The starting design was an 84-residue helical minibinder directed at an OmpA family protein from Pseudoalteromonas, or possibly one domain of it.

Target: MLKAQHMATVSQQAVTQLSFAVQFRTGTAQVESVYVDQLNSIIDLLNSDSRLSVQLYGYADQRGHSDDNSALSLSRSKNIAQYMLQNGIAMERIAIAGLGEEQAMFQSDDPEGLFFDRRVIIKVNDHLQKKSL

Starting design: QVKLSPRAERYQKKLRKKFEELAKKTKSKENKKVYEKLVKMLDDPLKNAEEAENLFTEAIEKNNKKAAPAVSGYITLVTLIRMQ

Three binder helices formed the interface. Helix 1 lay along the target's M105, F106, D110, E112 and F116. Helix 3 met the strand residues L18, S19, Y57, I121 and K123, while helix 4 reached Q103, R119, A21, F116 and Y35. All structures and rankings here were computed, and no experiment has tested them.

Every substitution was made in the binder, and each variant was compared with the baseline, the best design up to that point.

## Variant 1: N54D/L80E

N54D/L80E scored above the starting design. Position 54, in helix 3, made no persistent target contact as either residue. In helix 4, E80 rested against the target's F116 as L80 had, glutamate's methylene groups offering some nonpolar surface. Both substitutions added negative charge, but the contacts did not explain the gain, and neither could be credited alone. Both entered the baseline.

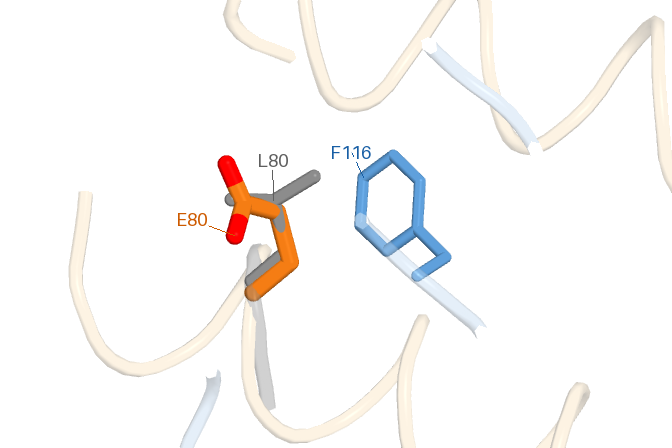
L80E beside the target's F116, with the old side chain gray, the new one orange and target residues blue. Each close-up shows one of several predicted models, with close polar atoms joined by dashes; the text goes by what most predictions agree on, which may be fewer bonds.

## Variant 2: E50M

E50M ranked about level with the baseline and was not kept. This helix 3 position grazed the target's T16 as glutamate and Q17 as methionine. So marginal a contact apparently made the loss of charge unimportant.

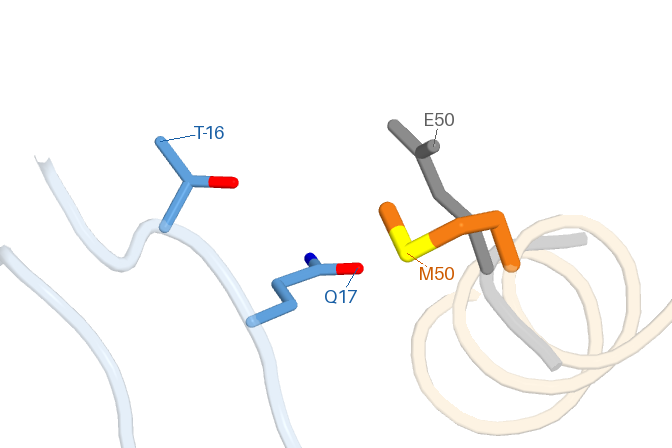
E50M with the target's T16 and Q17.

## Variant 3: F56M/R82T

The calculation disfavored F56M/R82T. In helix 3, the F56 ring had lain against the target's I121 and K123, whereas the slimmer methionine only brushed Y59 and K123. Position 82, in helix 4, had no lasting target contact either way. Lost ring packing was the likelier cause, though it was not isolated.

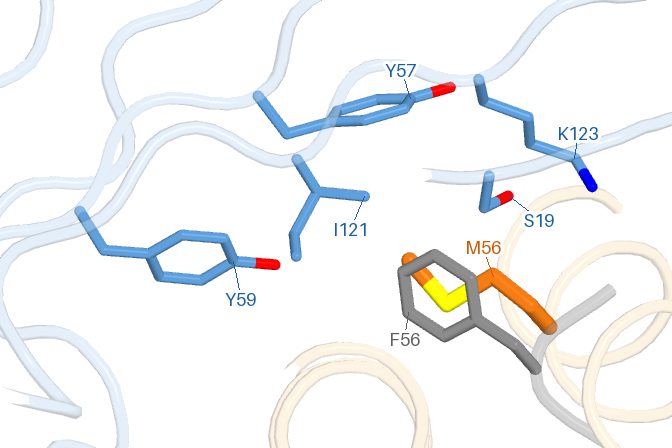
F56M with the target's Y57, Y59, I121 and K123.

## Variant 4: K14N/K18L

K14N/K18L was far inferior by the score. In helix 1, K14 had lain against the target's F106 and E112 and formed a salt bridge with D110. The short, neutral asparagine lost the bridge and most of the packing. L18 touched the target's M105 and F106 but could not replace K18's hydrogen bond to the M105 backbone. The binder's E80 also left F116.

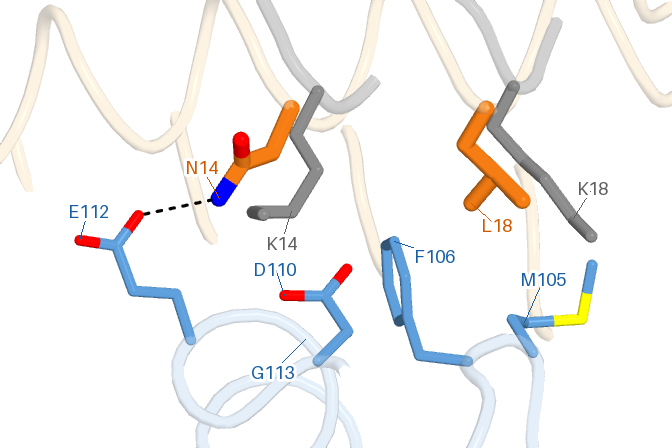
K14N and K18L with the target's M105, F106, D110 and E112.

## Variant 5: K14T/T57I

K14T/T57I also ranked far worse. T14 still met the target's F106 and E112, but without the D110 salt bridge, and neighboring helix 1 contacts rearranged. In helix 3, isoleucine lacked the hydroxyl through which T57 had hydrogen-bonded to the target's Q17 and K123. Either polar loss could have contributed.

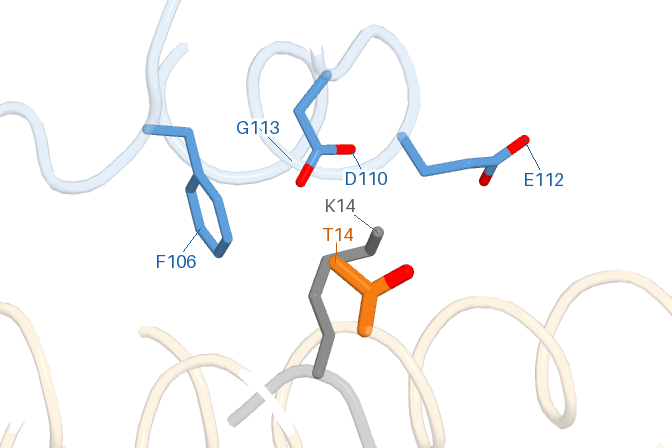
K14T with the target's F106, D110 and E112.

## Variant 6: F19Y/E53N

F19Y/E53N scored well below the baseline. Position 19, in helix 1, skimmed the target's M105 with either ring. In helix 3, E53 had lain along the target's Q17, L18 and S19, hydrogen-bonding to both the backbone and side chain of S19. The shorter asparagine reached only Q17, bonding to its backbone, which suggested that losing S19 was the main cost.

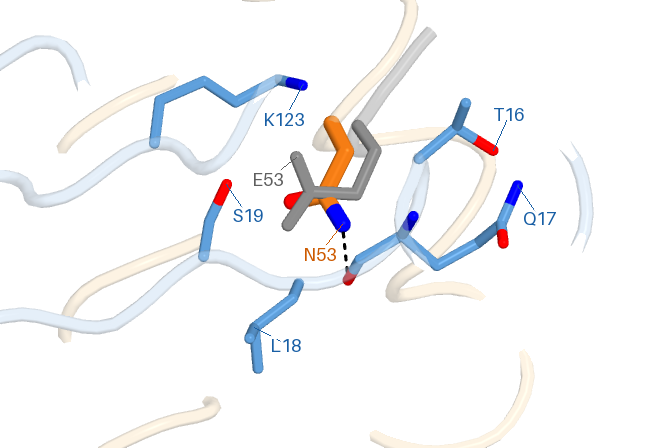
E53N with the target's Q17, L18 and S19.

## Variant 7: E53W/I75H

E53W/I75H was computed to be highly unfavorable. W53 leaned on the target's F20 and K123 and gave up the S19 hydrogen bonds, while the binder's T57 lost its bond to K123. In helix 4, I75 had covered the target's S19 and F20, but the more polar histidine only grazed A21. The pairing left each substitution's share uncertain.

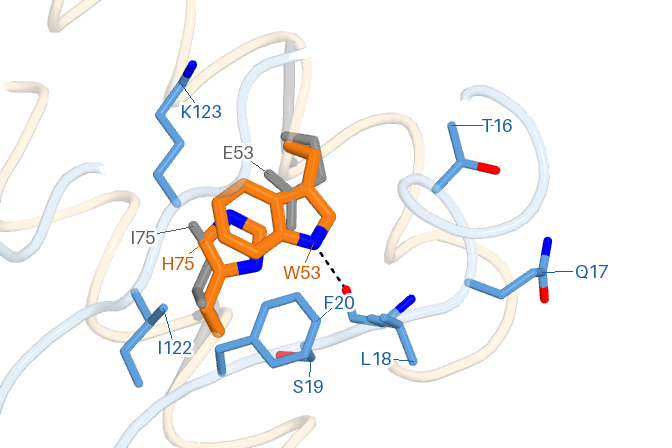
E53W and I75H with the target's S19, F20 and K123.

## Variant 8: L15E

L15E ranked far worse. In helix 1, L15 had only light contact with the target's M105 and F106, and glutamate held none. The pose shifted, separating the binder's R7, Y11 and T57 from the target's F116, F106 and K123, respectively. Leucine may have supported the binder's own packing in a way that a charged residue could not.

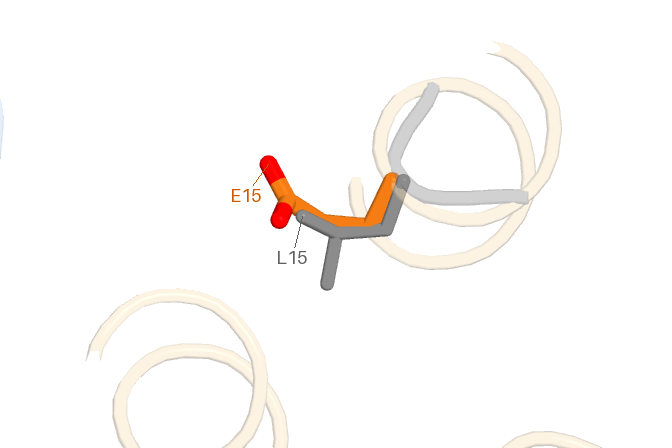
L15E, with the old binder laid onto the new pose and no target residue close enough to draw.

## Variant 9: T79H

T79H was inferior by the score. In helix 4, T79 had sat against the target's A21 and hydrogen-bonded to its backbone. Histidine kept both interactions and also reached F20 and Q38. The contacts did not account for the decline, a reminder that touching more residues need not improve a design.

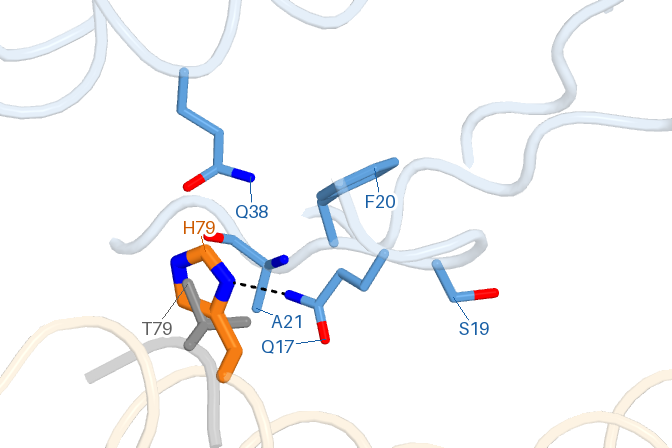
T79H with the target's F20, A21 and Q38.

## Variant 10: K14P

The calculation strongly disfavored K14P. Proline lost the salt bridge with the target's D110 and scarcely reached F106 or E112. The binder's R7 and E80 also left F116, although L15 moved onto it. Proline lacks a backbone NH and tends to distort helices, so this result could not be attributed to charge alone.

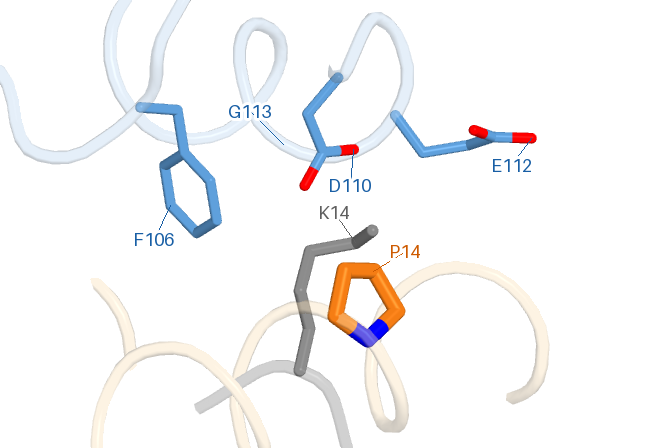
K14P with the target's F106, D110 and E112.

## Variant 11: Y11F/M83Y

Y11F/M83Y scored below the baseline. In helix 1, F11 preserved tyrosine's contacts with the target's F106 and F116. In helix 4, the flexible M83 had fitted against the target's V34 and Y35, whereas the rigid tyrosine ring met Q38 instead. The binder's E80 lost F116 as well. These changes pointed toward position 83 without excluding a role for the Y11 hydroxyl.

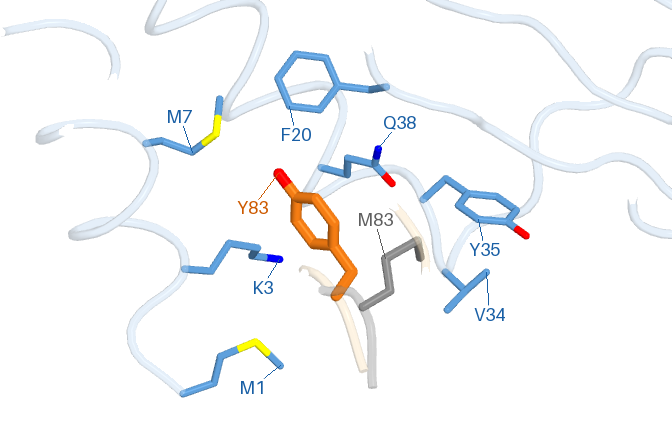
M83Y with the target's V34, Y35 and Q38.

## Variant 12: T57W

T57W ranked much worse. Tryptophan lay against the target's Q55 and K123, but threonine's hydrogen bonds to Q17 and K123 disappeared, and the binder's F56 lost touch with K123. As with isoleucine earlier, nonpolar bulk seemed a poor exchange for a small hydroxyl-bearing side chain.

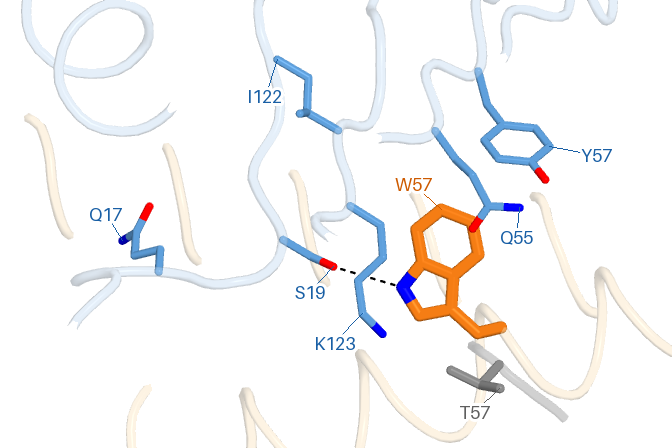
T57W with the target's Q17, Q55 and K123.

## Variant 13: K18A

K18A was computed to be unfavorable. Alanine only brushed the target's M105 and F106, and the binder's F19 settled against M105 without making up the difference. Like leucine, alanine could not supply lysine's hydrogen bond to the M105 backbone, suggesting that the amino group mattered.

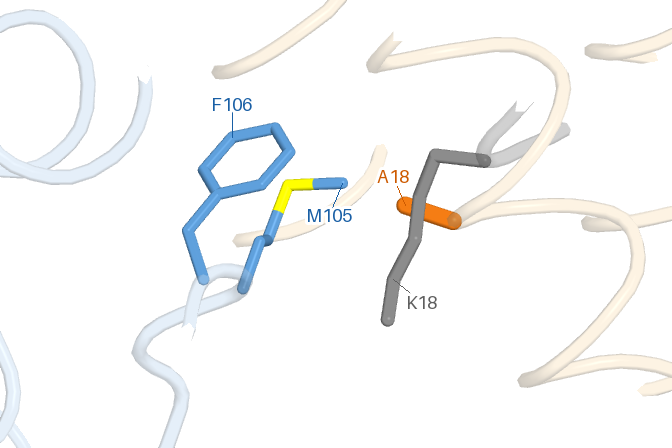
K18A with the target's M105 and F106.

## Variant 14: M83K

M83K scored far below the baseline. Methionine's packing against the target's V34 and Y35 gave way to glancing contacts with A21, Y35 and Q38. Lysine is also long and flexible, but its charged tip probably suited this nonpolar patch poorly. Like tyrosine, it failed to reproduce methionine's fit.

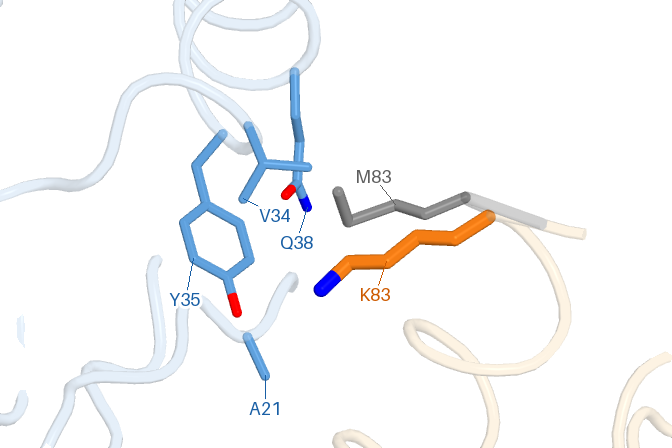
M83K with the target's A21, V34, Y35 and Q38.

## Variant 15: E53W

On its own, E53W was far inferior by the score. The indole touched the target's S19, I121 and K123, but the S19 hydrogen bonds were gone. The binder's F56 and I75 lost contact with K123 and S19, respectively, and a new bond from its R82 to the target's T16 backbone did not compensate. Every replacement at position 53 had lost the S19 bonds, which implicated them in the declines.

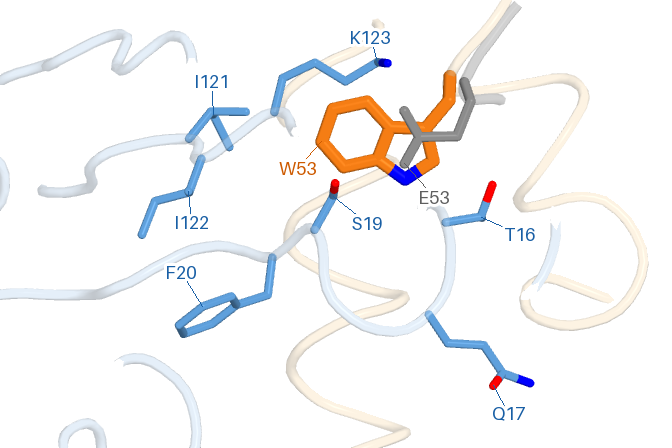
E53W with the target's S19, I121 and K123.

## Variant 16: K14I/I75N

K14I/I75N was strongly disfavored by the calculation. I14 made nonpolar contact with the target's F106, E112 and F116 but, like every replacement for K14, formed no salt bridge with D110. N75 retained only a faint contact with the target's S19, echoing the lost packing seen with histidine. Either substitution could have been costly.

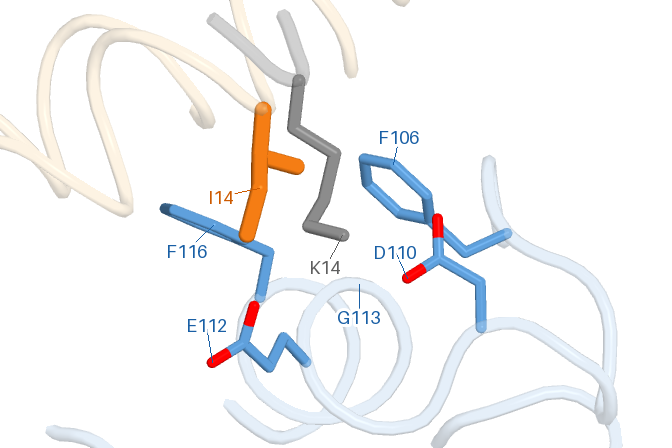
K14I with the target's F106, D110, E112 and F116.

## Variant 17: P69R

P69R ranked far better. In helix 4, proline had touched only the target's Q103. Arginine extended along Y59, Q103 and A104, formed a salt bridge with D117, and hydrogen-bonded to the backbones of A60, E102 and D117. Its own backbone bonded to the target's R119, as did the binder's T76.

A guanidinium group can donate several hydrogen bonds at once, which suits a site lined with backbone carbonyls and an acid. That network apparently outweighed the nearby positive charge of R119. P69R joined the baseline.

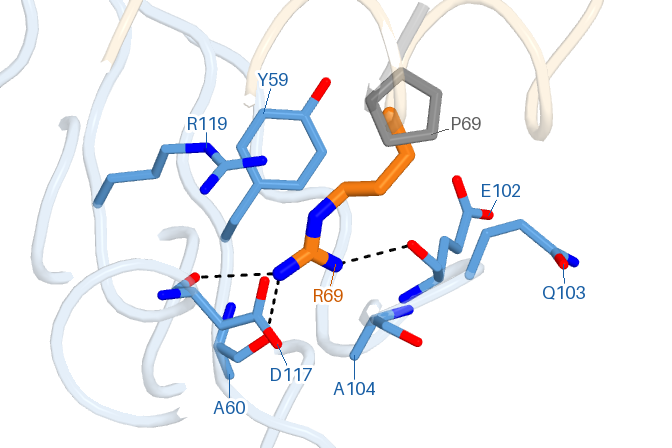
P69R with the target's Y59, A60, E102, Q103, D117 and R119.

## Variant 18: N31S

N31S scored essentially the same as the baseline and was not retained. Neither small polar residue at this helix 2 position made sustained contact with the target, consistent with the neutral outcome.

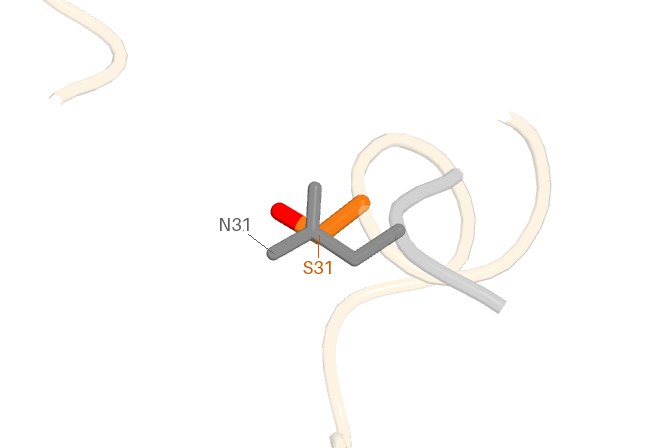
N31S, with no target residue close enough to draw.

## The final design and the target's preferences

The best design overall carried N54D/P69R/L80E. It ranked far better than the start, and its interface was predicted with confidence.

Final design: QVKLSPRAERYQKKLRKKFEELAKKTKSKENKKVYEKLVKMLDDPLKNAEEAEDLFTEAIEKNNKKAARAVSGYITLVTEIRMQ

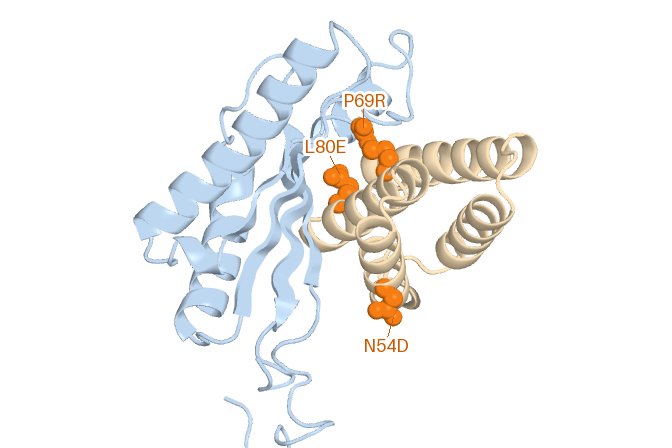
The final complex, with the target pale blue, the binder pale orange and side chains that differ from the start as orange spheres.

The predictions favored long, positively charged binder residues facing the target's loop from E102 to D110 and the adjoining helix. Arginine suited position 69, reaching D117 and nearby backbone carbonyls. Lysine suited position 14, paired with D110, and position 18, bonded to the M105 backbone. Along the target's strands, the calculation preferred glutamate at binder position 53 for S19 and threonine at 57 for K123 and at 79 for the A21 backbone.

Nonpolar residues were favored elsewhere, notably methionine at binder position 83 against the target's Y35, and leucine at 15. Paired substitutions gave weaker support for F56 and I75 near the target's I121 and S19. The binder's Y11 remained against F106 and F116, though its ring was never removed.

The changes to avoid, by these predictions, were uncharged residues at binder positions 14 and 18, bulky rings at 53, 57 and 79, an acid at 15 and lysine at 83. Added contact area was generally a poor trade for a well-placed hydrogen bond or salt bridge.